# Designing a minibinder for an Anaerolineae universal stress protein

The target is a universal stress protein from an Anaerolineae bacterium.

Target sequence: MFGHKILLATDLTDTSRAAESTAFALAKRLQVKLVMLHVILERASFGMATTLPELNDPAELTRQLQALGQSEAPEAERLILSGSPAETIVNVAKSESVDLIVVGTEGRKGIARAVLGSIAEAVVRDAPCPVMVVKSDVDG

Starting binder: QNFDFENDDLDLDDYEDILKKLEKEVDELDDDDEERRARIRFLIKVLREVLEASKNGFMSFPPAEKDPEKTIIQIIKTIIRALLKLIREARSQ

The predicted pose of the binder on its target:
């Protein structure tokens, strides 16, 4: 018999809030296990530069992930890993035997068929299980 | 290929009708693969819960969300695509 498990991949920003809320609601209503994953973006410092030490502080990211969903899913497994985000998400889905992946996408385009973020596109392409992509429009 | 679910003019009532047809098709599906049957039934349950939560207001979205119904429909379409892939695999065994 197979347990049901949902993987939430979050970048810990507003662009992931819709995906987070969706995963929490589904896990609660369906009574299934939740794995929460944040992938540390080793290349974030390449193009950002404004808060470099904070981007590379695993302890702060761990605190943020631990605080996330404490009311909704206090028992969820929480993982922080570094690497290529899409590849890491797919590999965790395999190793944790995940039945559904929930990811966000960048909501930067106001177009009805807004472009999926490159991470979400790659996860949809390569995932070992179904992927729920939840768009978040954060322009205000 | 019996479902026109990609049409952007469809609303949540249309997806309720599509789900009822999918549920009937899954009930009649002859599939020997226990794991695939479990995944199909799980996705049906997820799709049902998304539709019910949307209609009854049990699903919350961030304050910045401008068009929650469109976001919900995108979720529904994603689940249907995954479900149809599994159903096609089951039929080709």
């Amino acid at each position: 018999m197979f347990g049901h498990k949902i993987l939430l991949a979050t970048d810990l920003t507003d662009t992931s809030r819709a995906a987070e809320s969706t995963a929490f609601a589904l896990a609660k209503r369906l009574q299934v296990k939740l794995v929460m994953l944040h992938v540390i973006l080793e290349r974030a410092s390449f193009g950002m530069a404004t808060t470099l030490p904070e981007l590379n502080d695993p302890a702060e990211l761990t605190r943020q992930l631990q605080a996330l969903g404490q009311s909704e899913a206090p028992e969820a497994e929480r993982l922080i890993l570094s690497g290529s985000p899409a590849e890491t998400i797919v590999n965790v889905a395999k190793s944790e035997s995940v039945d559904l992946i929930v990811v966000g996408t960048e909501g930067r385009k106001g177009i009805a068929r807004a472009v999926l973020g490159s991470i979400a596109e790659a996860v949809v392409r390569d995932a070992p299980c179904p992927v729920m992509v939840v768009k978040s429009d954060v322009d205000g | 290929q019996n479902f026109d679910f990609e049409n952007d003019d469809l609303d949540l009532d249309d997806y309720e009708d599509i789900l009822k047809k999918l549920e009937k098709e899954v009930d009649e599906l002859d599939d020997d693969d226990e794991e695939r049957r479990a995944r199909i039934r799980f996705l049906i349950k997820v799709l049902r819960e998304v539709l019910e939560a949307s209609k009854n207001g049990f699903m919350s979205f961030p304050p910045a969300e401008k068009d929650p119904e469109k976001t919900i429909i995108q979720i529904i379409k994603t689940i249907i695509r995954a479900l149809l892939k599994l159903i096609r695999e089951a039929r080709s065994q």

Nothing here is measured: all structures and binding effects are computational predictions.

## Helix 2 and the loop that follows

In round 1, the binder substitution p.Glu49Asp pushes predicted binding downward. Glu49, in helix 2, forms a salt bridge with target Arg29 and rests against target Leu30, whereas the variant cannot be placed reliably on the target. Aspartate keeps the charge but is one methylene shorter, so reach may matter. The starting binder remains the working design.

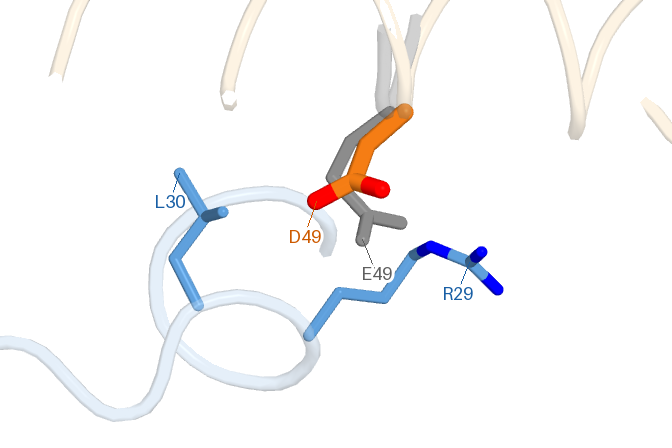
p.Glu49Asp overlaid on the earlier pose by target Arg29 and Leu30, with the old side chain gray, the new one orange and target residues blue. Dashes in these pictures mark polar contacts in a single prediction; the text counts only contacts that most of the models share.

Round 2 tries p.Arg39Trp, which is predicted to bind worse than the working design. Arg39, also in helix 2, only grazes target Val98, Cys129 and Pro130. With tryptophan, no dependable binding arrangement emerges. A rigid double ring may fit less easily than a flexible, charged chain, and it is not kept.

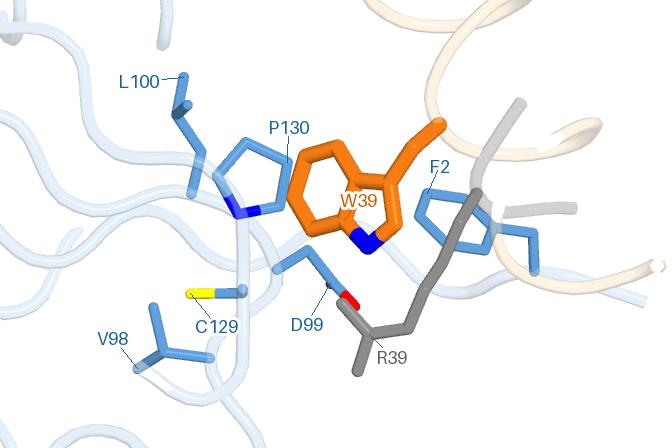
p.Arg39Trp with target Val98, Asp99, Cys129 and Pro130.

With p.Lys66Asn installed in round 3, the binder is expected to bind about as well as before. This loop lysine brushes target Asp137 and Asp139, so removing its charge may cost little. The variant's placement is uncertain, however, and Lys66 stays.

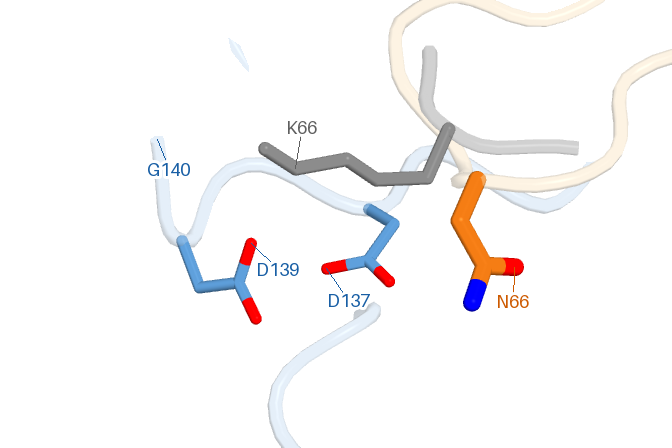
p.Lys66Asn overlaid on the earlier pose near target Asp137 and Asp139.

Round 4 pairs p.Glu49Asp with p.Pro62Lys, weakening predicted affinity. Loop residue Pro62 lies against target Arg17, where lysine could bring charge repulsion, but the variant's contacts are unresolved. Since Asp49 is predicted to be unfavorable alone, lysine's part is unknown. Neither is retained.

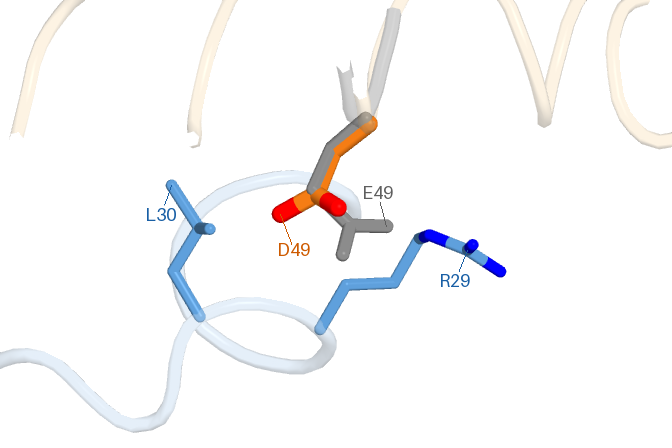
p.Glu49Asp overlaid on the earlier pose beside target Arg29 and Leu30.

## Side chains of helices 2 and 3

In round 5, modeling suggests that the binder loses affinity upon p.Phe42His and p.Lys70Leu. Phe42, in helix 2, nestles among target His4, Leu30, Asp99 and Leu100, while Lys70, in helix 3, has no lasting contact. The variant lacks a clear position. A smaller, more polar ring plausibly suits the leucines less, though neither change is tested alone. Both are dropped.

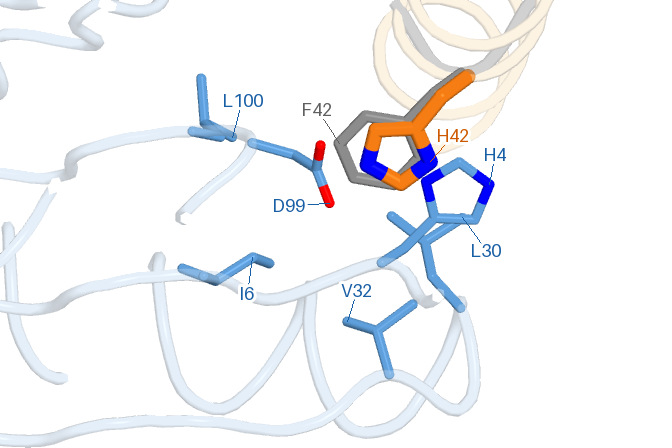
p.Phe42His overlaid on the earlier pose among target His4, Leu30, Asp99 and Leu100.

Carrying p.Glu35Asp and p.Glu49Gln in round 6, the binder is predicted to be impaired, with no trustworthy docked structure. Glu35, in helix 2, has no steady partner to lose. Glutamine preserves Glu49's length but cannot form its salt bridge with target Arg29. Together with round 1, this suggests that position 49 needs both reach and charge, although Asp35 could contribute. Both glutamates stay.

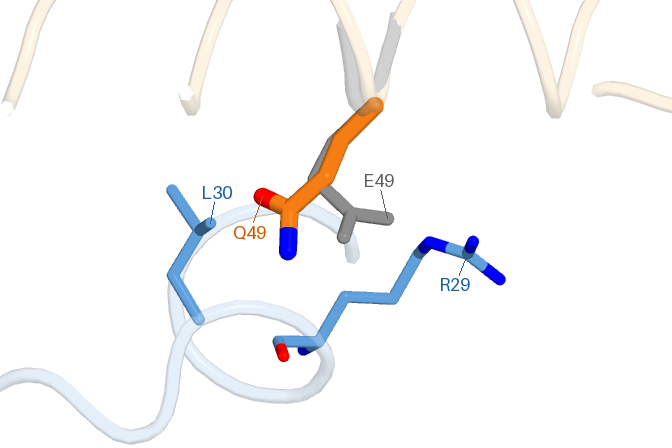
p.Glu49Gln overlaid on the earlier pose next to target Arg29 and Leu30.

Round 7 combines p.Thr78Phe and p.Ala82Ile, and computed binding falls. In helix 3, Thr78 touches target Met132 and Ala82 touches target Pro130. Both replacements are bulkier and may crowd this surface, but the model cannot settle on a complex that would show it. The pair is discarded.

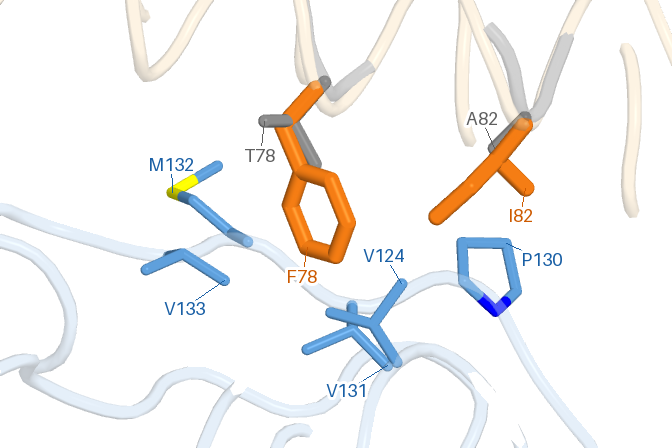
p.Thr78Phe and p.Ala82Ile overlaid on the earlier pose by target Pro130, Met132 and Val133.

In round 8, the variant with p.Phe42Tyr and p.Ala53Val is expected to bind worse than the working design, and its placement is doubtful. Tyrosine adds a hydroxyl to the ring lying against target Leu30 and Leu100, while valine enlarges a helix 2 residue that just reaches target Arg29. Either could disturb the fit, and neither goes forward.

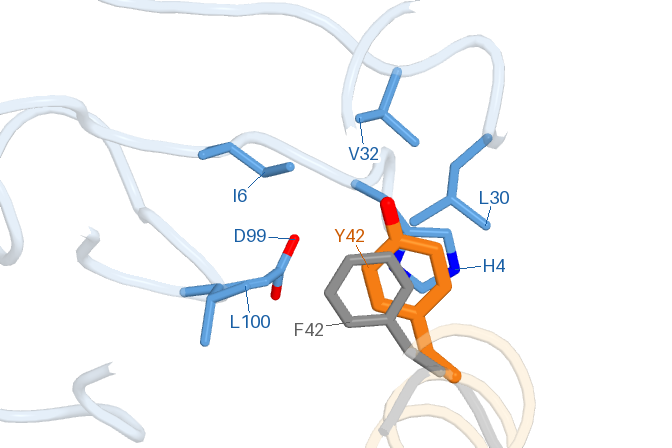
p.Phe42Tyr overlaid on the earlier pose among target His4, Leu30, Asp99 and Leu100.

## Along helix 2 and into the loops

With p.Arg39Lys and p.Glu49Asp installed, round 9 gives a binder predicted to be inferior. Lysine keeps the positive charge near target Cys129 and Pro130, while aspartate again shortens target Arg29's partner. No reliable contacts can be read, and Asp49 could account for the decline alone. The working design stands.

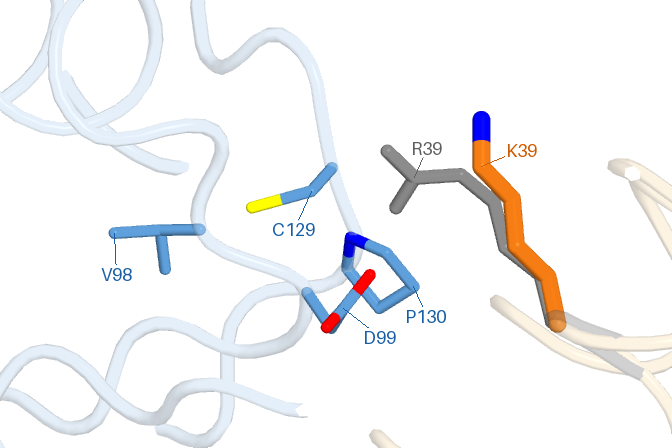
p.Arg39Lys overlaid on the earlier pose near target Val98, Cys129 and Pro130.

In round 10, p.Asp8Gly with p.Phe42Met weakens modeled affinity and leaves the complex poorly defined. Loop residue Asp8 makes no consistent target contact. Methionine is hydrophobic but lacks the flat ring that Phe42 sets against target His4 and its neighbors. These results suggest a preference for phenylalanine, though each replacement so far comes with a second substitution. Both changes are set aside.

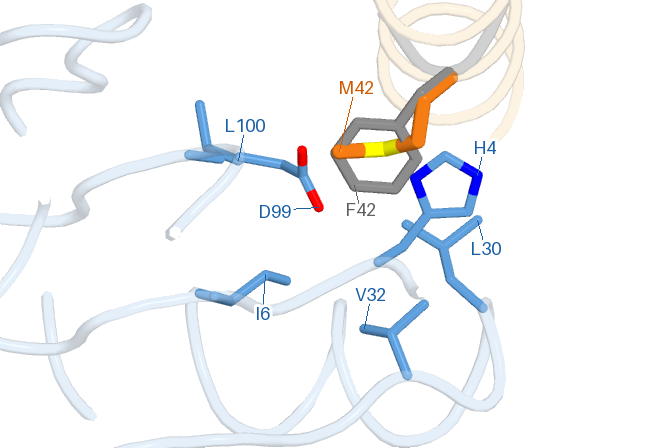
p.Phe42Met overlaid on the earlier pose among target His4, Leu30, Asp99 and Leu100.

For round 11, modeling suggests a loss of affinity upon p.Lys45Tyr and p.Ala53Tyr. In helix 2, Lys45 skims target Leu30 and Ala53 skims target Arg29. Light contact need not mean spare room, and two large rings may be hard to accommodate. Without a credible bound structure that remains a guess. Neither is kept.

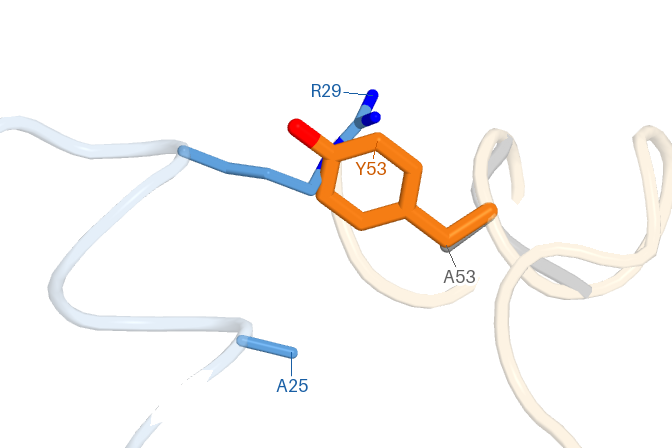
p.Ala53Tyr overlaid on the earlier pose beside target Ala25 and Arg29.

Carrying p.Glu49Asp and p.Pro62Gln in round 12, the binder is impaired in predicted binding and cannot be positioned with confidence. Glutamine removes the proline ring beside target Arg17 and may loosen the loop, but Asp49 again obscures its effect. The starting binder is still the working design.

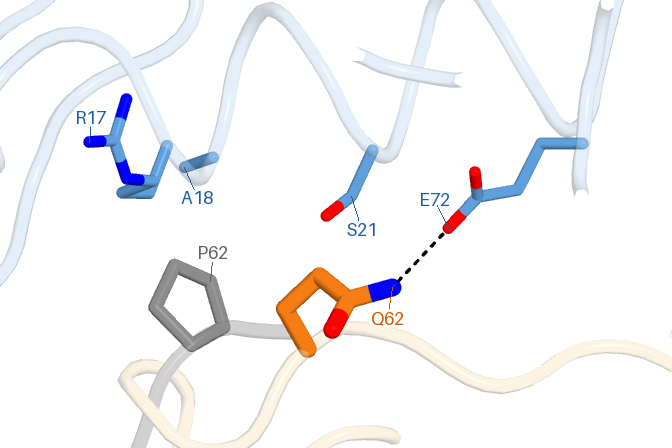
p.Pro62Gln with target Arg17, Ala18 and Ser21.

## Facing the target's helices and strands

In round 13, p.Lys45Arg with p.Val50Leu pushes predicted binding upward. Where Lys45 only skims target Leu30, Arg45 lies against both it and target Met1. Nearby in helix 2, Leu50 turns valine's marginal touch on target Leu26 into real packing. The longer side chains appear to close gaps, though their shares cannot be separated. In the binder's loop, Ser60 gains a backbone hydrogen bond with target Ser21, and Phe61 meets target Ala18. This variant becomes the working design.

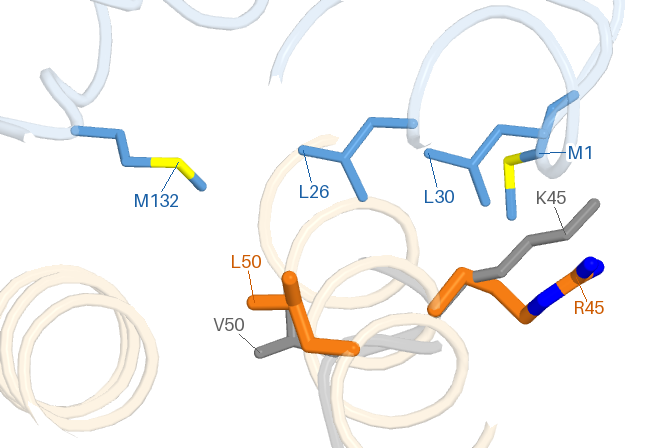
p.Val50Leu and p.Lys45Arg with target Met1, Leu26, Leu30 and Met132.

In round 14, the variant with p.Leu50Val and p.Ile79Leu is predicted to bind far worse than the working design, and its placement becomes uncertain. Valine shortens the side chain that meets target Leu26. In helix 3, leucine moves the branch point of the side chain resting on target Met132. Both sites stay hydrophobic, so shape seems to matter at one or both. Leu50 and Ile79 remain.

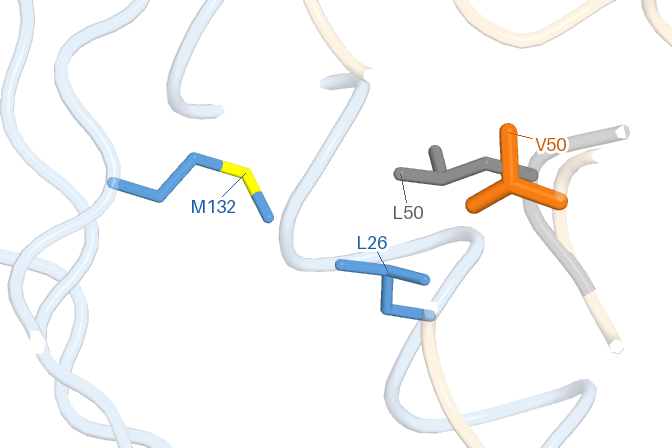
p.Leu50Val with target Leu26 and Met132.

With p.Ala38Arg and p.Phe58Glu installed in round 15, the binder is expected to be superior. Ala38, in helix 2, has no stable contact, whereas Arg38 reaches target His4 and forms a salt bridge with target Asp99. In the loop, Glu58 trades phenylalanine's packing against target Ala25 and Arg29 for a salt bridge with Arg29. Each new charge meets its opposite, a plausible reason for their joint benefit.

Elsewhere, binder Lys66 pairs with target Asp139, and binder Glu65 no longer crowds the like-charged target Asp137. On the other hand, binder Glu35 approaches the like-charged target Asp99, and binder Thr78 leaves target Met132. Both substitutions enter the working design.

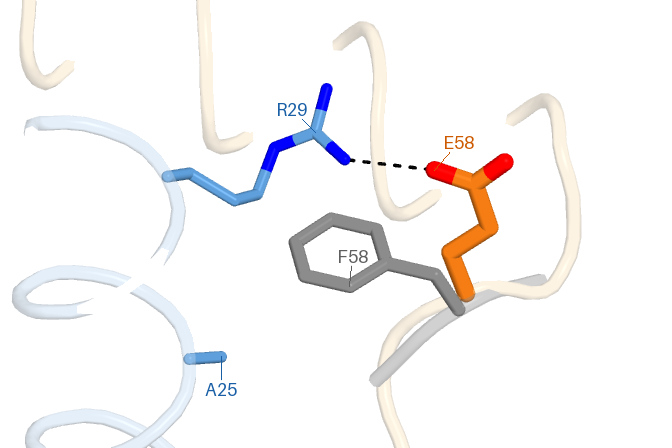
p.Phe58Glu with target Ala25 and Arg29.

In round 16, p.Ile75Ala greatly improves predicted affinity. Ile75, in helix 3, contacts target Met132 and Val134, while alanine keeps only Met132. The gains appear in helix 2: Val46 reaches target Leu100, Leu50 meets target Met132, and Glu49 adds a backbone hydrogen bond with target Arg29. Binder Glu35 moves clear of target Asp99, and binder Arg39 loses contact with target Cys129. Trimming one side chain may let both helices seat more closely. The substitution is kept.

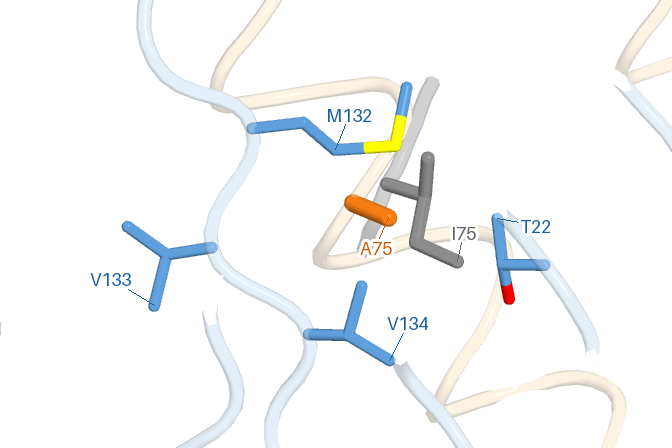
p.Ile75Ala with target Thr22, Met132, Val133 and Val134.

## The interface as a whole

The best design carries p.Ala38Arg, p.Lys45Arg, p.Val50Leu, p.Phe58Glu and p.Ile75Ala. It is predicted to bind far better than the starting binder, with a confidently modeled interface.

Final binder: QNFDFENDDLDLDDYEDILKKLEKEVDELDDDDEERRRRIRFLIRVLRELLEASKNGEMSFPPAEKDPEKTIIQAIKTIIRALLKLIREARSQ

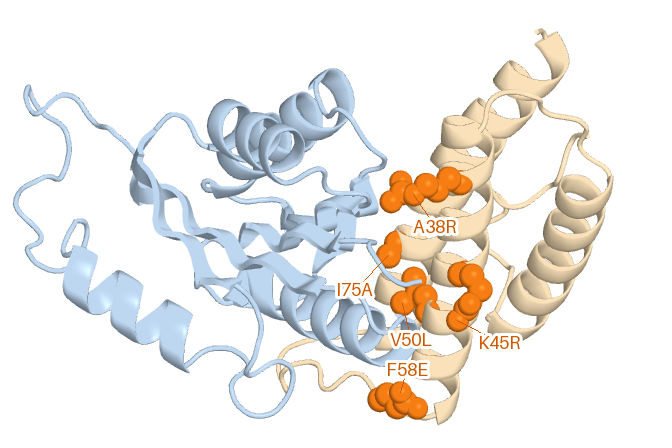
The whole final complex, with the target pale blue, the binder pale orange and side chains that differ from the start as orange spheres.

The predictions favor a closely fitted hydrophobic center. Binder Phe42 and Val46 cover target Leu26, Leu30 and Leu100 between them, and binder Leu43 meets target Pro130. Target Met132 is surrounded by leucine at binder position 50, isoleucine at 79 and a small alanine at 75.

Around that center, they favor long, complementary charges: binder Glu49 and Glu58 for target Arg29, Arg38 for target Asp99, and Lys66 for target Asp139. Binder Arg45 adds packing against target Met1 and Leu30. Binder Arg39, Thr71 and Thr78 hydrogen-bond to the target backbone, while loop residues 59 to 62 follow the target helix from Arg17 to Ala25.

The clearest things to avoid are aspartate at binder position 49, tryptophan at 39 and the bulk of isoleucine at 75. On the weaker evidence of paired substitutions, the predictions also discourage neutralizing Glu49, replacing Phe42, enlarging positions 53, 78 and 82, or combining valine at 50 with leucine at 79.